Interviewer: A glutamate on a helix of bacterial dihydrofolate reductase has four nanobody side chains gathered around it. That enzyme is our target: MLLPESDLPHASILVAMTRDRLIGTGTSLPWHLPEDLALFRRLTLGNTVIMGHNTFRSIGSPLAGRANIVLSRTITELEGVLVCHSFAESLGVARELGKPLFFIGGAEVYRQALPVVDTLHISWVKGTFRGDRYFPEIDFGGWQEREVCEFNGFRYVRYQQVTQHIS

The starting nanobody, numbered sequentially rather than by an antibody scheme, is: QVKLQESGGGLVQPGESLTLSCAVSVRLRRIFGNGWYRQAPGKQREMVASIFSSGREYYLDSVKGRFTVSRDNTKNTVKLQMNSLKPEDTAIYYCNAILSSNGTLSIYWGQGTQVTVSS

Predicted complex (target, then binder):
């Protein structure tokens, strides 16, 4: 039995990706999905977001109404965000904030987040695109679909981990 | 505007102790968290210790058991007690303050104080 991370608030991954797990190219996305951006805002507003520096550069500015944490080994300060030097540091701050927590990319952040989240918010982007950034491989056998919504250009699915917490 | 002023740095021998202090221009009760960070020449800044309004403390593994962070609400200061100092602890030490309002973070930094442990 895997024990959850102690005292971490509800933690989720939020990602848009193709069937082949493509999430982007460098600091950009090869698609434009305004309904996915609206969904992203609705889910994260009032809450904590953790992202890598390349993801922050792609977004361009701090996400208003959210606690912004950026992981970077090399950057010390960015206006409007807390820069954490390690994944562990970021989890400590998120624990203290006590709000729902969303990991929003990129690939290295997702890799580190997978062992600690109980929820996946995946926007399955339709179509074929070129890029070089991919979401880590995941065995969906341990996850159950809880919500499915169809949008123009993508299918949103919320997954819950089936082996989570037994009291 | 939050102002932070570090003091207590200096030159010491290996094994000695120093206490760093950080004076904060607003009441500590308004502050969500305080941290001590350090940056050695040619190296990246790293978190050394932090303390939050909950009272929880977090430490870099290499300083656990040697360094202790604390807040004094009466004097409006944040302190870092540094014991058993080693040459690898040589760095500029910075304090910060994190305020949280409606989910938005505001971060303020001091100017830093030099700690040198002779080799």
């Amino acid at each position: 039995m895997l024990l959850p991370e102690s005292d971490l608030p509800h933690a989720s991954i939020l990602v848009a990706m193709t069937r082949d797990r493509l999430i982007g190219t460098g600091t950009s996305l090869p698609w434009h999905l305004p309904e996915d951006l609206a969904l992203f805002r609705r889910l994260t507003l009032g809450n904590t977001v953790i992202m890598g520096h390349n993801t922050f550069r792609s977004i361009g500015s701090p996400l208003a109404g959210r606690a912004n944490i950026v992981l970077s080994r090399t950057i010390t300060e960015l206006e409007g965000v807390l820069v954490c030097h390690s994944f562990a540091e970021s989890l400590g701050v998120a624990r203290e904030l006590g709000k729902p927590l969303f990991f929003i990319g990129g690939a290295e952040v997702y890799r580190q987040a997978l062992p600690v989240v109980d929820t996946l918010h995946i926007s399955w982007v339709k179509g074929t695109f070129r890029g070089d950034r991919y979401f880590p491989e995941i065995d969906f056998g341990g996850w159950q679909e809880r919500e499915v919504c169809e949008f123009n250009g993508f299918r949103y699915v919320r997954y819950q981990q089936v082996t989570q917490h037994i009291s | 505007q939050v102002k932070l002023q570090e003091s207590g740095g200096g030159l010491v021998q290996p094994g000695e102790s120093l206490t760093l202090s950080c004076a904060v221009s607003v009441r500590l009760r308004r502050i969500f968290g305080n941290g001590w960070y350090r940056q050695a020449p040619g190296k990246q800044r790293e978190m050394v210790a932090s303390i939050f309004s909950s009272g929880r403390e977090y430490y870099l593994d290499s300083v656990k058991g040697r360094f202790t962070v604390s807040r004094d609400n009466t004097k409006n200061t944040v302190k870092l007690q540094m014991n058993s100092l080693k040459p690898e602890d040589t760095a500029i030490y910075y304090c910060n303050a994190i305020l949280s309002s409606n989910g938005t973070l505001s971060i303020y930094w001091g100017q830093g104080t030099q700690v040198t442990v002779s080799s």

What surrounds that glutamate?

Designer: The target's Glu96 meets Phe32 from the nanobody's CDR1 loop and Phe52, Ser54, Arg56 and Tyr58 from CDR2, with the last four all coming from one hairpin. CDR3 lies along the target's Leu82 strand. All structures and binding effects here are computed predictions, not laboratory measurements.

Interviewer: The first step edits the nanobody's phenylalanine 32 to tyrosine and tyrosine 58 to glutamate. Phe32 rests on the target's Glu96 and Leu97; Tyr58 touches Gly92 and hydrogen-bonds to Arg95 and Glu96. Does this favour binding or disfavour it?

Designer: It strongly disfavours predicted binding. No reliable pose emerges, and neither edit can be blamed individually.

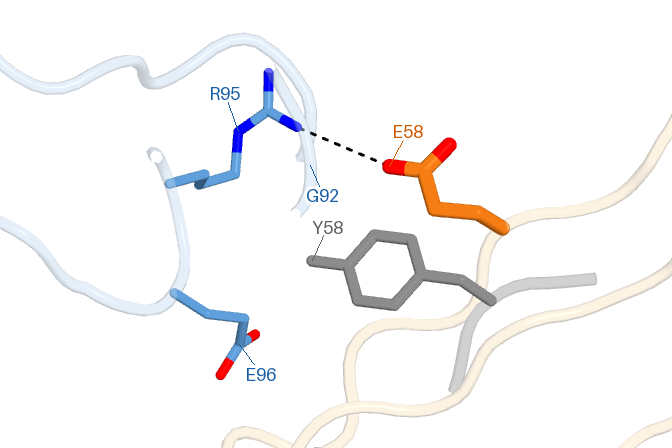
Tyrosine 58 to glutamate near Gly92, Arg95 and Glu96, with the old side chain gray, the new one orange and target residues blue. These views use one predicted model apiece and draw its polar contacts as dashes; the text follows the consensus of the predictions, so the two can differ.

Interviewer: Take phenylalanine 32 to tryptophan, with isoleucine 107 to arginine in CDR3. Ile107 lies against the target's Val81 and Leu82. Is binding tightened or loosened?

Designer: Tightened, by the look of the prediction, so this becomes the running best. Trp32 adds the target's Val93. Arg107 keeps Leu82, hydrogen-bonds to Val83's backbone and forms a salt bridge with Glu89, although CDR3 loosens its hold on Ala67. Arginine plausibly suits a spot needing both a greasy stem and a charged tip, but either edit could be responsible.

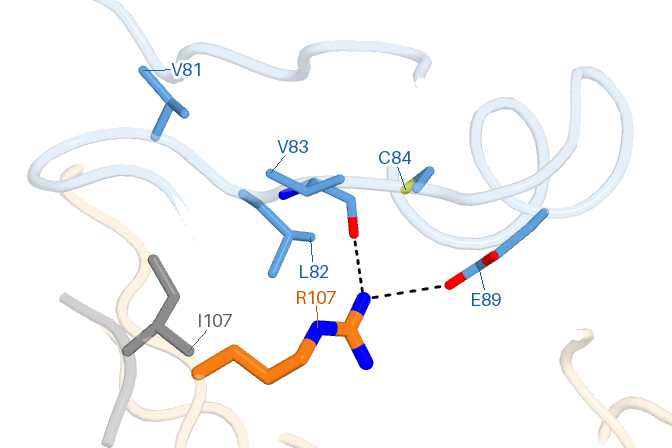
Isoleucine 107 to arginine, with the target's Val81, Leu82, Val83 and Glu89.

Interviewer: Consider arginine 56 to isoleucine and tyrosine 59 to aspartate. Arg56 pairs with the target's Glu96 and lies against the like-charged Arg95; Tyr59 grazes Met1 and Leu2. Is it correct that this outperforms the running best?

Designer: Incorrect; it is predicted to underperform badly, with no dependable pose. Losing the salt bridge may contribute, as may the added acid.

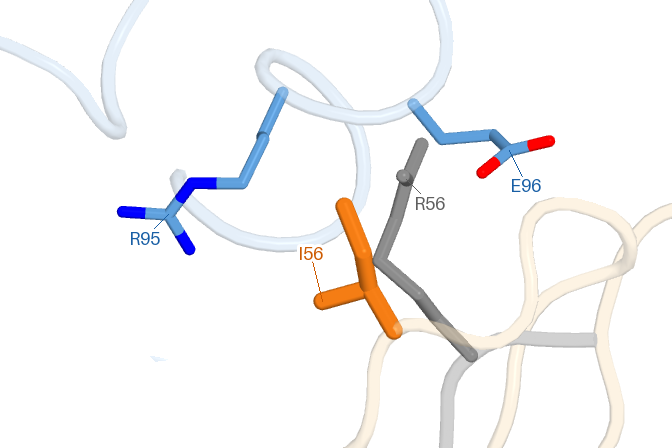
Arginine 56 to isoleucine beside the target's Arg95 and Glu96.

Interviewer: Threonine 104 to serine alters a CDR3 residue that just brushes the target's Gly80. Is this a stronger binder or a weaker one?

Designer: Neither; predicted binding is about equivalent, and Thr104 stays. Serine makes no lasting contact, and nanobody contacts with the target's N-terminus fade, suggesting that these matter little.

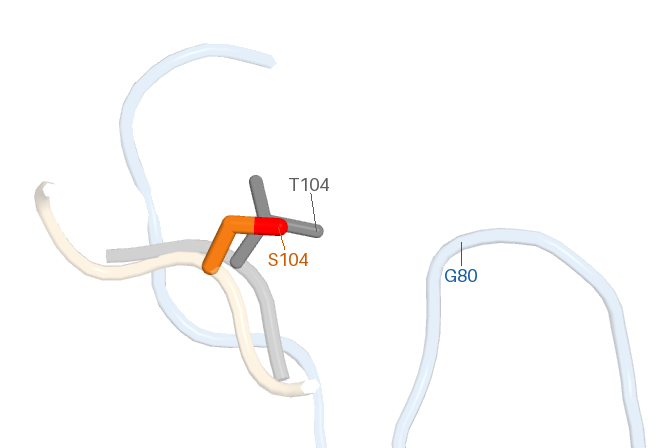
Threonine 104 to serine near the target's Gly80.

Interviewer: This step combines tryptophan 32 to phenylalanine, tyrosine 58 to tryptophan, isoleucine 98 to arginine and leucine 105 to aspartate. Trp32 and Tyr58 sit on the target's helix, CDR3's Ile98 and Leu105 touch Leu82, and Leu105 also reaches Leu97. Tell me whether binding is affected.

Designer: It seems to be: predicted binding weakens sharply, without a trustworthy pose. Placing charges against the target's leucines is a plausible cause, though not isolated.

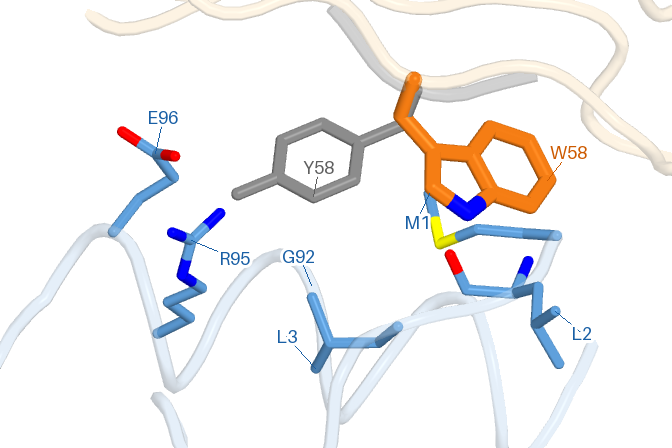
Tyrosine 58 to tryptophan, overlaid on the earlier pose, near the target's Gly92, Arg95 and Glu96.

Interviewer: Within CDR2, take phenylalanine 52 to isoleucine, arginine 56 to lysine, tyrosine 58 to arginine and tyrosine 59 to phenylalanine. The first three contact the target's Glu96, while Tyr59 skims its N-terminus. Favourable or unfavourable?

Designer: Very unfavourable in the prediction, which settles on no pose. Positive charge near Glu96 is apparently not enough; removing the rings at 52 and 58 may cost packing.

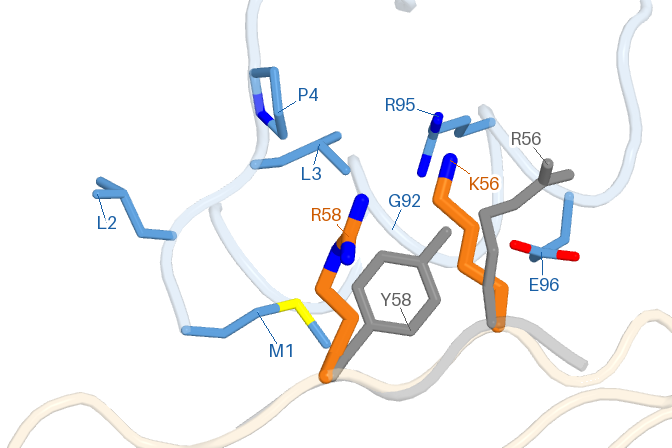
Tyrosine 58 to arginine and arginine 56 to lysine, overlaid on the earlier pose, near the target's Arg95 and Glu96.

Interviewer: What about phenylalanine 52 to asparagine, arginine 56 to leucine, tyrosine 59 to isoleucine and arginine 107 to tyrosine? Phe52 and Arg56 meet the target's Glu96, Tyr59 is peripheral, and Arg107 pairs with Glu89. Tightened or loosened?

Designer: Greatly loosened, the model suggests, and the pose is uncertain. Both arginines that paired with target glutamates are gone, which could explain it.

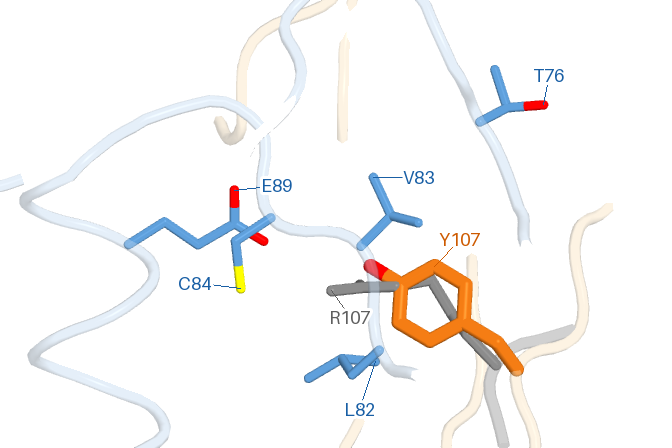
Arginine 107 to tyrosine, overlaid on the earlier pose, with the target's Leu82, Val83 and Glu89.

Interviewer: Now take arginine 56 to isoleucine, tyrosine 58 to glutamate, glycine 103 to arginine and leucine 105 to proline. Arg56 and Tyr58 bond to the target's Glu96, Gly103 grazes Arg66 and Ala67, and Leu105 touches Leu82 and Leu97. Does this outperform the running best?

Designer: No; it underperforms by a wide predicted margin, and the nanobody shifts. Pro105 still meets both target leucines, plus Val93, but Ile56, Glu58 and Arg103 make only glancing contacts. Losing those bonds to Glu96 may unseat CDR2.

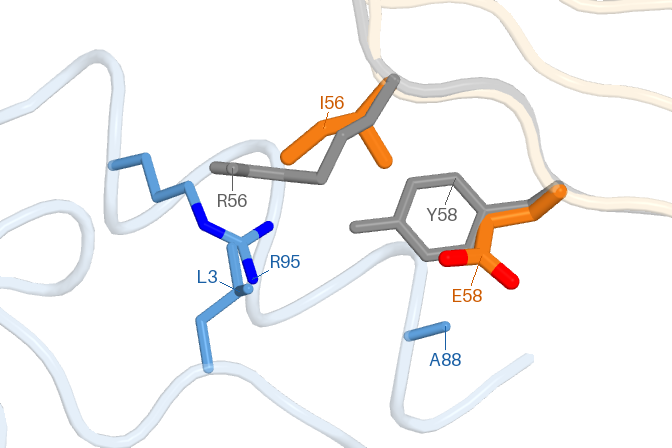
Tyrosine 58 to glutamate and arginine 56 to isoleucine, with the old binder overlaid on the new pose, near the target's Leu3, Ala88 and Arg95.

Interviewer: Take glycine 103 to leucine alone, at that light contact with the target's Arg66 and Ala67. A stronger binder or a weaker one?

Designer: A stronger one, as predicted, and the new running best. Leu103 nestles against the target's Gly46, Arg66 and Ala67, probably covering surface that glycine leaves bare. Contacts with the target's N-terminus drop away, yet this single edit still helps.

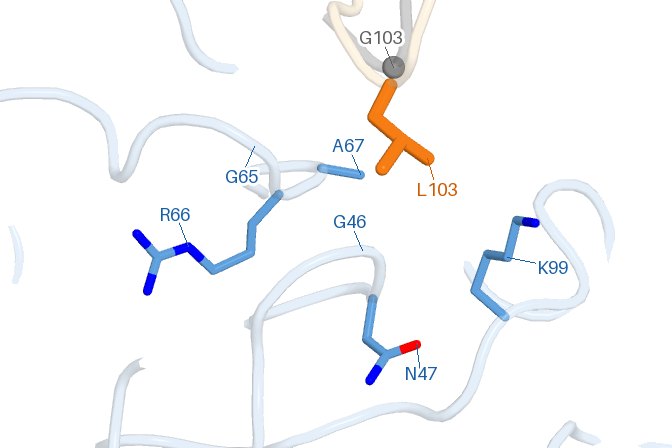
Glycine 103 to leucine, with the target's Gly46, Arg66 and Ala67.

Interviewer: Consider serine 54 to asparagine, isoleucine 98 to valine, leucine 103 to threonine and arginine 107 to histidine. Ser54 hydrogen-bonds to the target's Glu96, Ile98 touches Leu82, Leu103 covers Ala67, and Arg107 reaches Glu89. Tell me whether binding changes.

Designer: It seems to: modelled binding weakens greatly, with no convincing pose. Three side chains shorten, perhaps falling short of their partners.

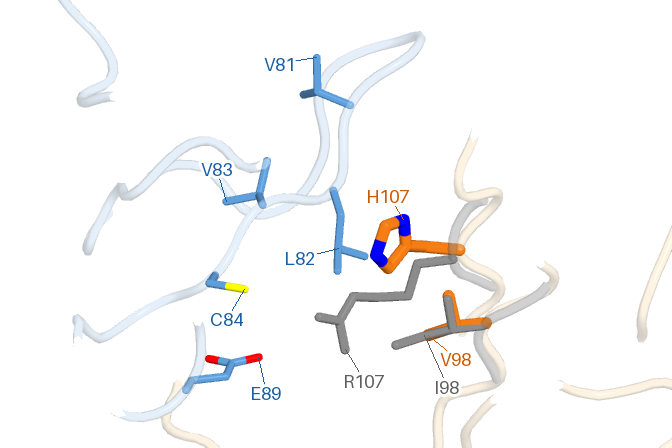
Arginine 107 to histidine and isoleucine 98 to valine, overlaid on the earlier pose, near the target's Leu82 and Glu89.

Interviewer: Serine 53 to lysine changes a CDR2 residue with no persistent target contact. Does it favour binding or disfavour it?

Designer: Neither, the prediction suggests. Lysine finds no regular partner either, so Ser53 stays.

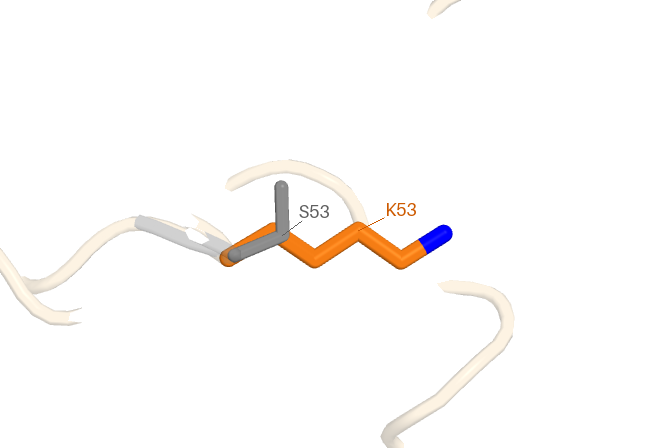
Serine 53 to lysine, with no target residue close enough to draw.

Interviewer: On either side, take phenylalanine 52 to arginine and serine 54 to lysine. Both original residues contact the target's Glu96. Is binding tightened or loosened?

Designer: Much loosened in the model, which cannot place the nanobody reliably. Despite the complementary charge, long side chains may fit poorly where a ring and a small hydroxyl sat.

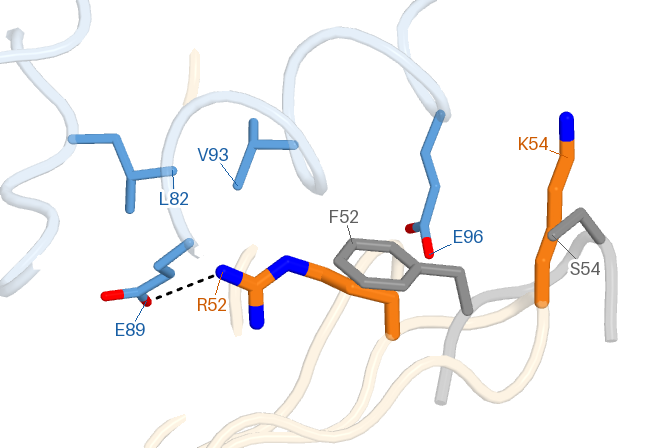
Phenylalanine 52 to arginine and serine 54 to lysine, near the target's Val93 and Glu96.

Interviewer: Glutamate 57 to threonine removes a CDR2 charge that has no stable target partner. Is it correct that this outperforms the running best?

Designer: Incorrect; predicted performance is on par. Threonine also stays clear of the target, which probably explains it. Glu57 remains.

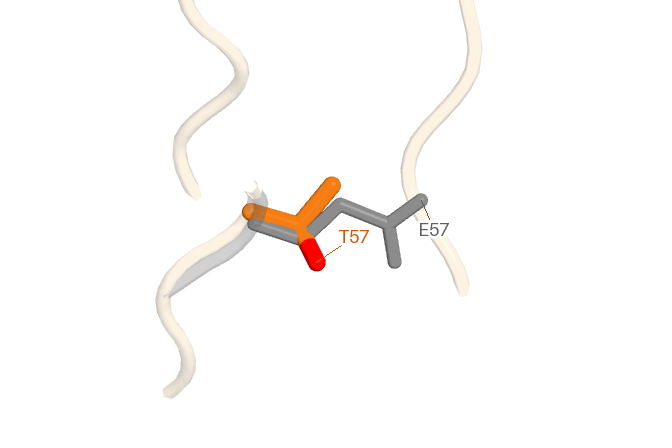
Glutamate 57 to threonine, with no target residue near enough to show.

Interviewer: Take arginine 56 to glutamate, isoleucine 98 to valine, serine 100 to proline and leucine 105 to tyrosine. Arg56 pairs with the target's Glu96; the others lie by Leu82 or Leu97, Ser100 only lightly. Stronger or weaker?

Designer: Far weaker, by prediction, with no credible pose. Glu56 could repel the target's Glu96, and proline could distort CDR3, but the causes are entangled.

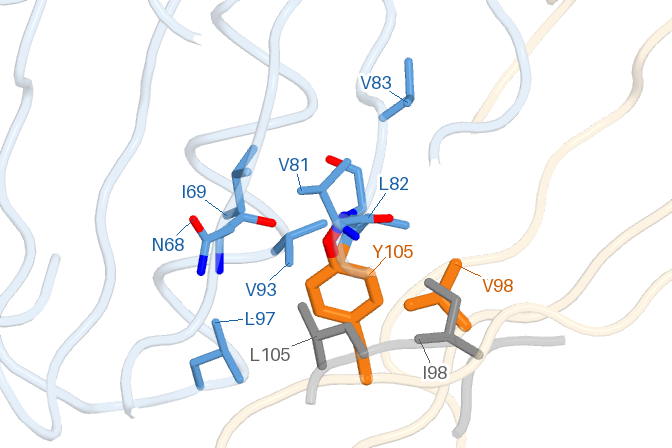
Leucine 105 to tyrosine and isoleucine 98 to valine, near the target's Leu82, Val93 and Leu97.

Interviewer: Consider arginine 56 to serine with leucine 103 to proline. Arg56 lies against the target's Arg95 and Glu96, and Leu103 against Gly46, Arg66 and Ala67. Tell me whether that affects binding.

Designer: It seems to: predicted binding weakens. Ser56 hydrogen-bonds to the target's Glu96 but leaves Arg95, while Pro103 touches Gly65 and Arg66, giving up Gly46 and Ala67. Reduced packing at either position may be the cost.

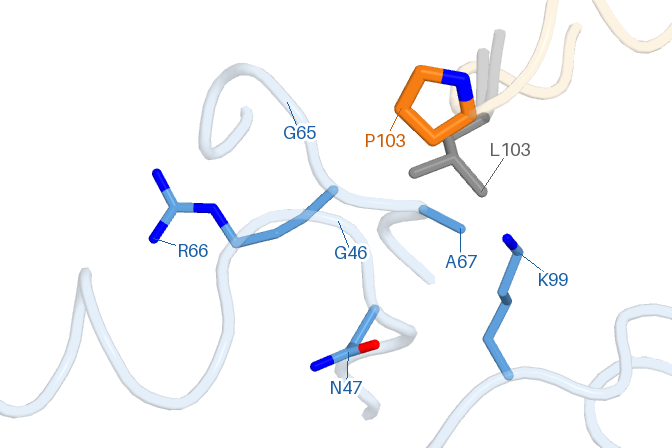
Leucine 103 to proline, with the target's Gly46, Gly65, Arg66 and Ala67.

Interviewer: This step combines tryptophan 32 to phenylalanine, asparagine 34 to alanine, serine 53 to lysine and tyrosine 58 to glutamate. Trp32 covers the target's Val93, Glu96 and Leu97, Asn34 and Ser53 lack steady contacts, and Tyr58 meets Gly92, Arg95 and Glu96. Favourable or unfavourable?

Designer: Favourable in the prediction, making this the running best. Glu58 forms a salt bridge with the target's Arg95. Phe32 keeps tryptophan's partners, Lys53 brushes Glu96, and Ala34 makes no steady contact. The nanobody's Tyr37 gains His85, while Arg56 leaves Glu96. The new charge pair may help, but Glu58 also appears in two much weaker variants, so its value probably depends on its neighbours.

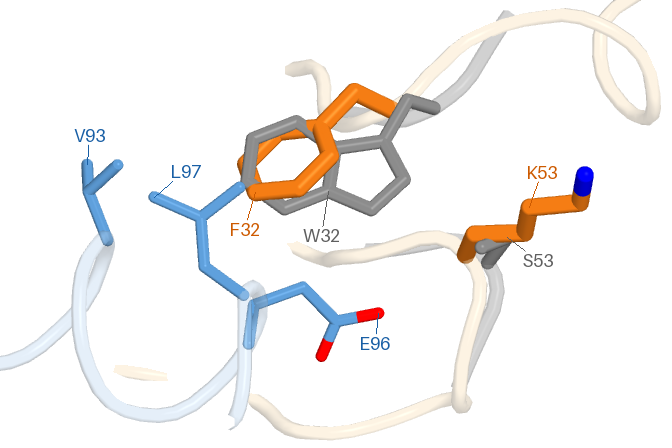
Tryptophan 32 to phenylalanine and serine 53 to lysine, with the target's Val93, Glu96 and Leu97.

Interviewer: Which design is best overall?

Designer: That one, predicted to bind far better than the start, with a confidently modelled interface. It carries Ala34, Lys53, Glu58, Leu103 and Arg107: QVKLQESGGGLVQPGESLTLSCAVSVRLRRIFGAGWYRQAPGKQREMVASIFKSGREEYLDSVKGRFTVSRDNTKNTVKLQMNSLKPEDTAIYYCNAILSSNLTLSRYWGQGTQVTVSS

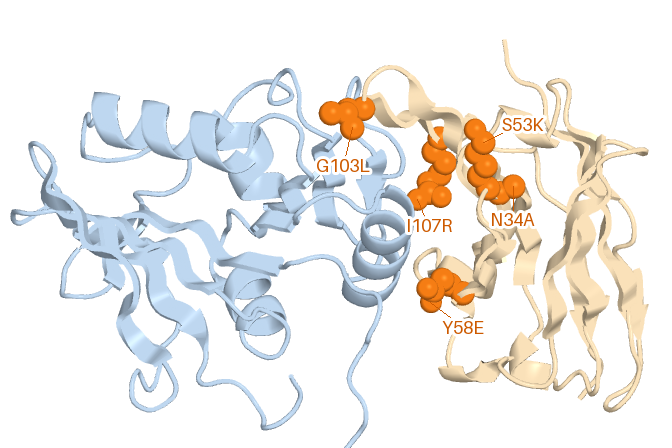
The final complex, target pale blue and nanobody pale orange, with side chains differing from the start as orange spheres.

Interviewer: What does this target want from a binder?

Designer: Along its helix, the predictions favour the nanobody's Phe32 and Phe52 against Val93 and Glu96, a small hydrogen-bonding Ser54 for Glu96, and Arg56 with, in this setting, Glu58 beside Arg95. Framework Tyr37 bonds to the target's His85 and Glu89.

In CDR3, they favour hydrophobic Ile98 and Leu105 on the target's Leu82, Leu103 against Gly46, Arg66 and Ala67, and Arg107 reaching Glu89. Only Leu103's benefit is isolated. Nanobody positions 53, 57 and 104 tolerate the single edits tried.

The predictions discourage charges against the target's leucines, crowding Glu96 with long basic side chains at 52 and 54, and replacing Arg56, though that evidence all comes from combined edits.